# Substitutions at the interface between a nanobody and a bacterial alpha helix chain

The surface that this nanobody covers is helical and rich in charged side chains. It belongs to a bacterial protein designated alpha helix chain, and its lysines and acidic residues lie alongside a small nonpolar patch of valine, alanine, isoleucine and methionine.

Target sequence: MPIQQKRDFDINEQRRQTFLQSQKLSRKLQDDWVTLEKGQYPLTMKVSEINSKKVAILMKIDDINQANERWKKDTEQLRRNGVIK

Starting nanobody sequence: EVQLVESGGGLVRAGGSLRLSCAASLRTLTSGDYIMGWFRQDPGKEREFVAAIMWNRGSTSYPDSVKGRFTISKDNARNAVYLQMNNLKPEDTAVYYCAVIDISGGVDGIPTYWGQGTQVTVSS

All structures and effects on binding described here are computed, and none has been tested by experiment. Residues are numbered sequentially along each chain, not by an antibody convention.

In the starting model, the binder's CDR1 and CDR2 loops meet target residues A56, M59, K60 and D63, while its framework rests against V47, S48, S52 and V55. CDR3 runs across target E49, S52 and K53 and reaches D32. Each mutant is made from the best design so far and compared with it.

## T112A

Binder T112, in CDR3, lies against target S52 and hydrogen bonds to both S52 and E49, with an additional backbone bond to E49. Replacing it with alanine is predicted to be deleterious, and the starting design is kept. The mutant cannot be placed on the target with confidence, so its contacts are unknown. Alanine lacks threonine's hydroxyl group, and the loss of side-chain hydrogen bonding is a plausible cause.

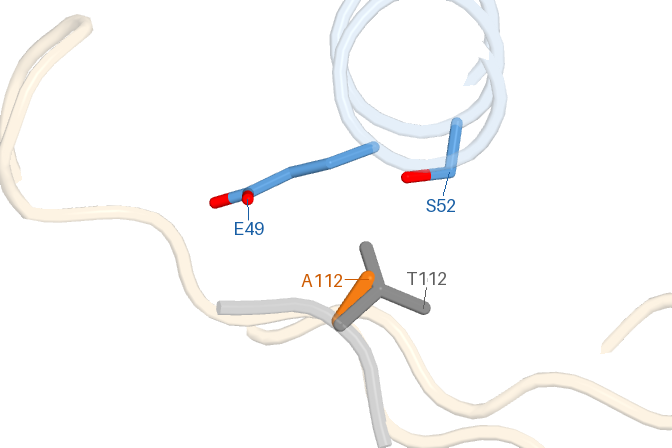
T112A beside target E49 and S52, with the old side chain in gray, the new one in orange and target residues in blue. In every panel, a dashed line is a polar contact in that particular model; the text counts only contacts that most of the models share.

## I35L

In CDR1, binder I35 touches the nonpolar target residues A56 and M59. With leucine in its place the modelled interface improves, and I35L becomes the best design so far.

L35 keeps both partners. Elsewhere, binder G105 gains a backbone hydrogen bond to target K28, and binder D108 approaches the similarly charged target D32. Leucine branches one carbon farther from the backbone than isoleucine and may fit the patch more comfortably, although the unchanged local contacts do not establish this.

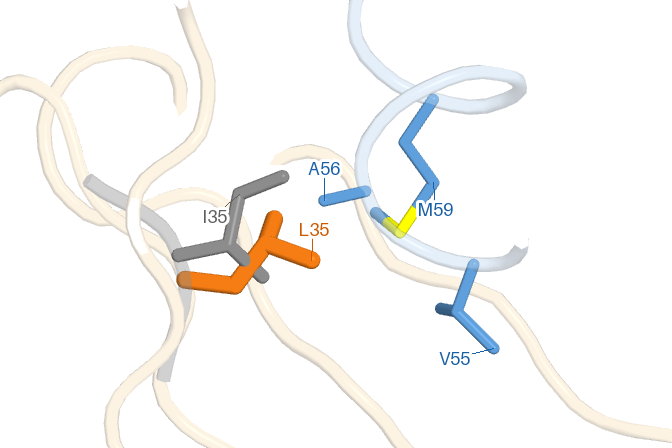
I35L with target V55, A56 and M59.

## I110V

Binder I110, a CDR3 residue that holds target K53 through a backbone hydrogen bond, is shortened to valine. The substitution is predicted to be neutral and is not carried forward. V110 makes the same bond, which suggests that the missing carbon contributes little to the interface.

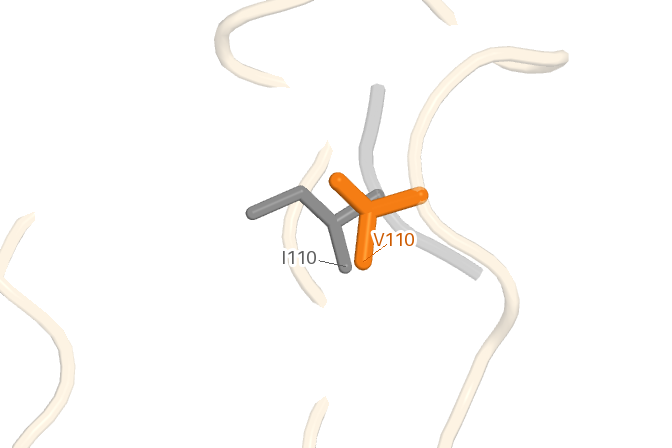
I110V, with no target residue near enough to be drawn.

## I110Y

The same isoleucine, with its backbone bond to target K53, is next exchanged for tyrosine. This mutant is a poorer predicted binder than the I35L design.

The bond to K53 survives, but other contacts shift. Binder M54 loses touch with target D63 as binder S59 gains a hydrogen bond to it, binder G105 releases target K28, and binder D108 moves away from target D32. The aromatic ring may act indirectly, by altering how CDR3 sits.

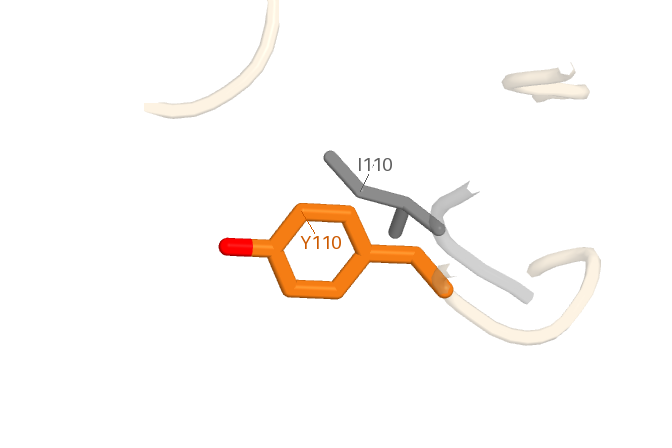
I110Y, with no target residue within drawing distance.

## G106A

Binder G106, in CDR3, also forms a backbone hydrogen bond to target K53. Changing it to alanine is strongly disfavored by the calculation. A106 lacks that bond and only grazes target K28, while neighboring G105 loses its own bond to K28. So large an effect from a methyl group suggests that the loop needs either glycine's unusual backbone freedom or the space it leaves.

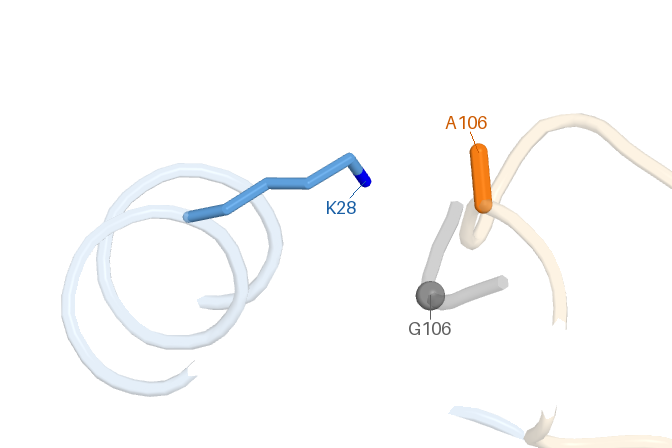
G106A near target K28, with the old binder superimposed on the new pose.

## G106K

Lysine now replaces the glycine whose backbone bonds to target K53. The modelled interface deteriorates greatly, and glycine stays.

K106 finds no stable partner on the target. Binder V107 loses its backbone bond to target D32, and at target D63 a contact from binder M54 gives way to a hydrogen bond from S59. A positive charge near the target's lysines may be unwelcome, but uncharged alanine is also very costly, so the loss of glycine is the simpler explanation.

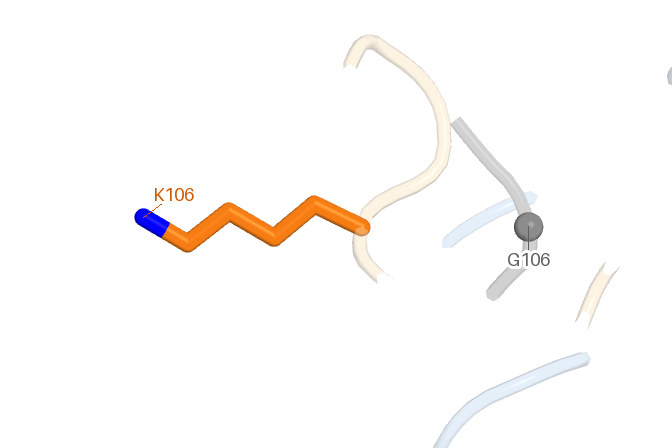
G106K, with the old binder laid onto the new pose and no target residue close enough to show.

## S104Y

Binder S104, in CDR3, lightly brushes target L25 and is enlarged to tyrosine. The mutant is inferior by the score and is set aside.

Y104 rests against L25 and makes a backbone bond to target K28, while binder V107 gains contacts with target T35 and Y41. However, the backbone bonds from binder G105, G106 and V107 to target K28, K53 and D32, respectively, all disappear. The added packing apparently fails to compensate for a rearranged loop.

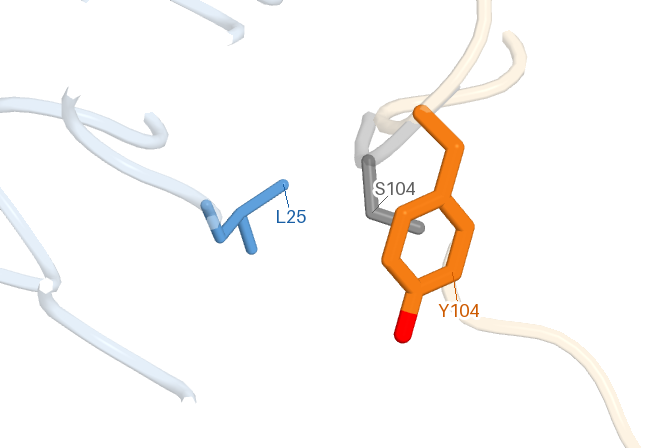
S104Y with target L25.

## S61E

In CDR2, binder S61 sits against target M59. Substituting glutamate is predicted to be strongly deleterious.

E61 still touches M59, and binder R47 and V107 gain contacts with target S48 and I57, respectively, but the G105 to V107 stretch loses its backbone bonds to target K28, K53 and D32. A carboxylate pressed against methionine probably gives up water without gaining a charged partner. Why the distant CDR3 responds is unclear.

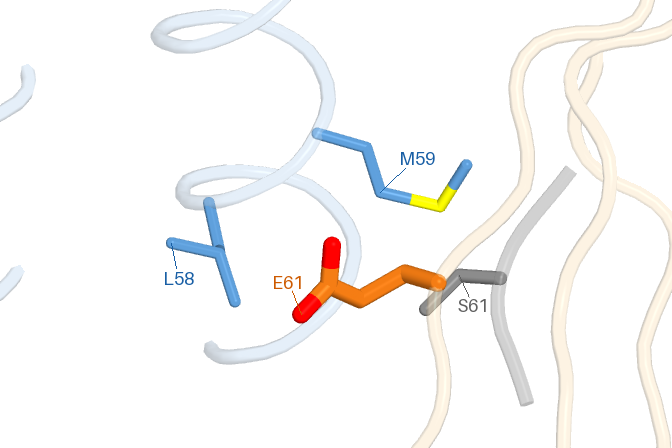
S61E with target L58 and M59.

## P111E

Binder P111, which makes only a glancing contact with target E49, is changed to glutamate. The calculation disfavors this mutant, and I35L remains the best design so far.

E111 has no persistent target contact. Binder V107 gains a backbone bond to target K53 and I110 settles against that lysine, while G105 and G106 lose their backbone bonds. Proline may help to shape CDR3, and the new acid may also be repelled by target E49.

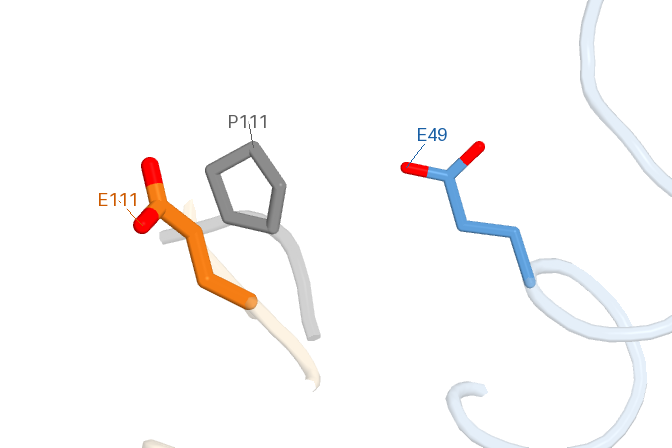
P111E with target E49.

## S59R

Binder S59, in CDR2, is in marginal contact with target M59 and is replaced by arginine. The mutant is about level with the best design so far by the score, so serine is retained.

R59 forms a salt bridge with target D63 and both touches and hydrogen bonds to target Q66. These interactions look attractive, but the cost of ordering and partly dehydrating a long charged side chain may cancel them.

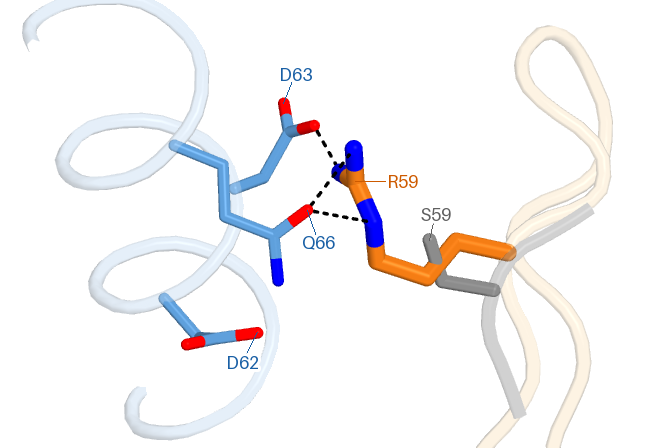
S59R with target D62, D63 and Q66.

## I103D

Binder I103, in CDR3, leans on target K60 in the I35L design. With aspartate here, the modelled interface is neither better nor worse, and the substitution is not adopted.

D103 touches target A56 and K60 and forms a salt bridge with the lysine. Among other gains, binder D33 adds a backbone bond to K60, but G105, G106 and V107 lose backbone bonds to the target. The new charge pairing appears to be offset by poorer anchoring of the loop.

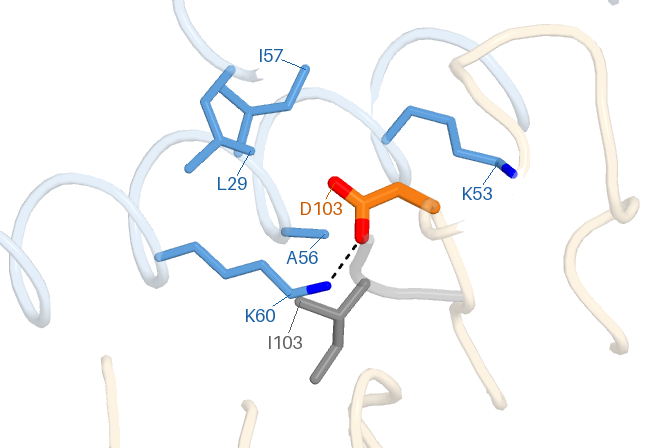
I103D among target L29, K53, A56, I57 and K60, with the old binder overlaid on the new pose.

## M54R

Binder M54, in CDR2, lies across target M59, K60 and D63. Its arginine mutant is a far poorer predicted binder and is discarded. No reliable bound arrangement emerges, so contacts cannot explain the result. Arginine could in principle pair with D63, but it would also bring a positive charge beside K60 and the nonpolar M59, a setting that probably suits a hydrophobic residue.

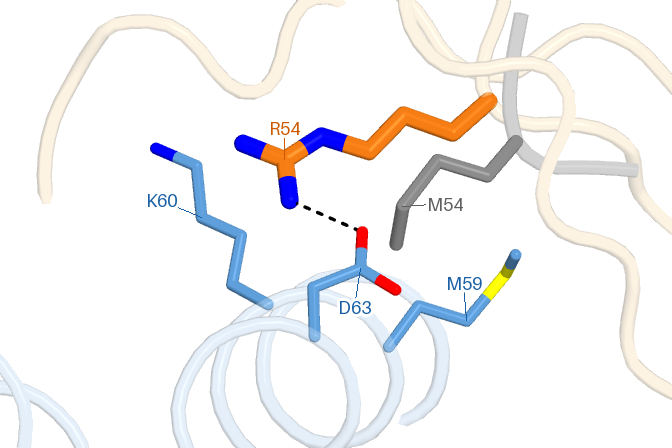
M54R with target M59, K60 and D63.

## T112N

Asparagine replaces binder T112, the threonine that hydrogen bonds to target E49 and S52. The mutant is greatly inferior by the score.

N112 keeps a hydrogen bond to S52 but merely touches E49, without either of the earlier bonds to it. Binder G106 also loses its bond to target K53. Taken with T112A, this suggests that polarity alone is insufficient and that the site depends on the placement of threonine's hydroxyl group.

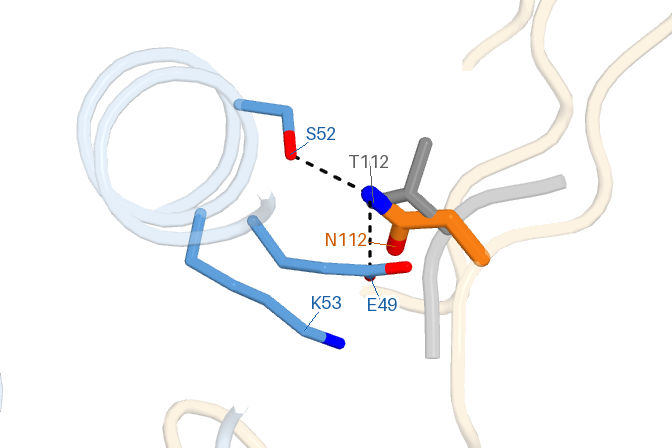
T112N with target E49, S52 and K53.

## I110L

Binder I110, bonded through its backbone to target K53, is changed to its isomer leucine. The calculation has no clear preference, and isoleucine stays. L110 preserves the bond, as valine and tyrosine do. The position thus seems to accept aliphatic side chains of several shapes more readily than a bulky aromatic one.

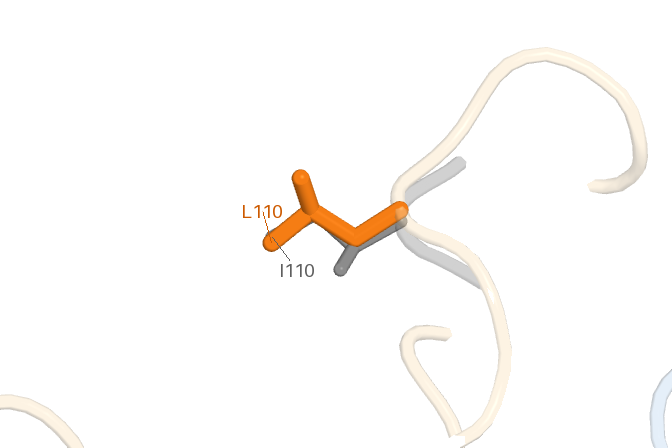
I110L, with no target residue close enough to appear.

## M54L

Leucine replaces binder M54 at its contact with target M59, K60 and D63. The substitution is predicted to be beneficial, making I35L+M54L the best design so far.

L54 keeps the same partners. Binder S59 gains a hydrogen bond to target D63, binder R47 meets target S48, and binder I101 shifts from target S52 to K53. Leucine preserves the nonpolar character that arginine removes, and being less flexible than methionine it may cost less to hold in place. Binder G105 and G106 lose their backbone bonds to target K28 and K53, so those bonds are not essential to a favorable prediction.

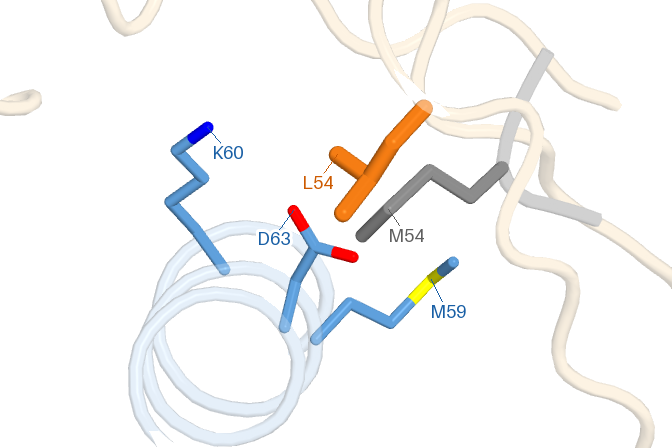
M54L with target M59, K60 and D63.

## G106W

In the I35L+M54L design, binder G106 only skims target L25, K28, L29 and D32. When tryptophan takes its place, the modelled interface deteriorates sharply, and the mutant is not kept.

W106 lies against target K53, and binder I101 gains contacts with target S52 and A56. However, binder V107 loses its backbone bonds to target D32 and K53, and binder L54 parts from target K60. Glycine is favored even when its own bond to K53 is already absent, which supports a role in loop shape.

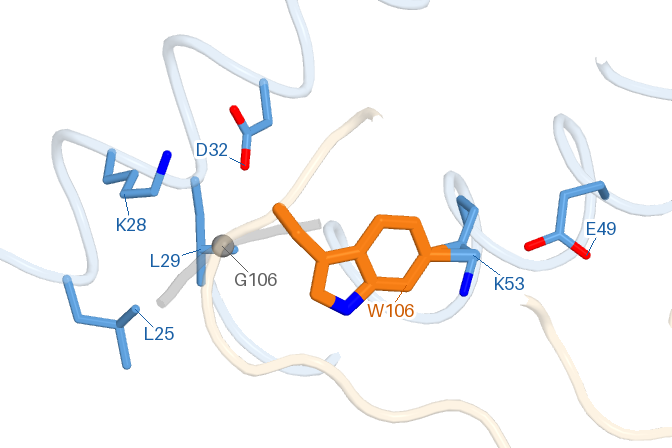
G106W with target L25, K28, L29, D32, E49 and K53.

## The final design: I35L+M54L

The best design overall carries I35L+M54L. It is a far better predicted binder than the starting nanobody, although its interface is modelled with only moderate confidence.

Final nanobody sequence: EVQLVESGGGLVRAGGSLRLSCAASLRTLTSGDYLMGWFRQDPGKEREFVAAILWNRGSTSYPDSVKGRFTISKDNARNAVYLQMNNLKPEDTAVYYCAVIDISGGVDGIPTYWGQGTQVTVSS

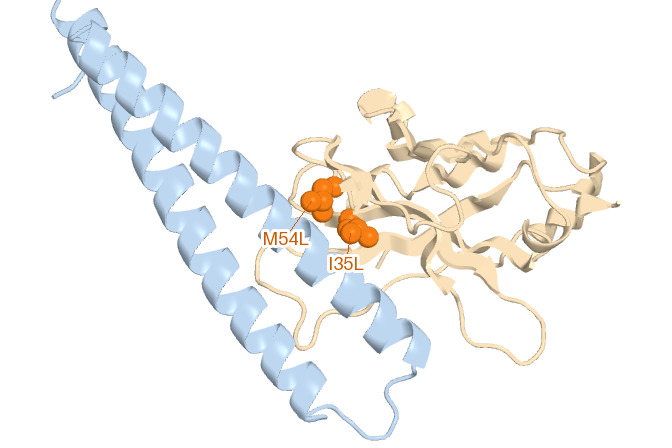
The whole final complex, with the target in pale blue, the binder in pale orange and the I35L and M54L side chains as orange spheres.

## What the target asks of a binder

The predictions favor nonpolar side chains of moderate size around target A56 and M59, with leucine the best of those tried at binder positions 35 and 54. Beside this patch, binder D33 and R57 form salt bridges with target K60 and D63, and framework residues including F39, F49 and W114 cover target S48, S52 and V55. These contacts persist from start to finish, though no mutant tests them.

In CDR3, the calculation favors threonine at 112 for hydrogen bonding to target E49 and S52. It also favors glycine at 106, proline at 111 and an aliphatic residue at 110, probably because they shape a loop whose backbone, at V107, D108 and I110, engages target D32 and K53.

The predictions argue against any side chain at binder position 106, tyrosine at 104 or 110, arginine at 54, and glutamate at 61 or 111. New salt bridges from positions 59 and 103 are tolerated but bring no net benefit. On this highly charged surface, the predicted gains come from modest changes in the shape of hydrophobic residues already at the interface.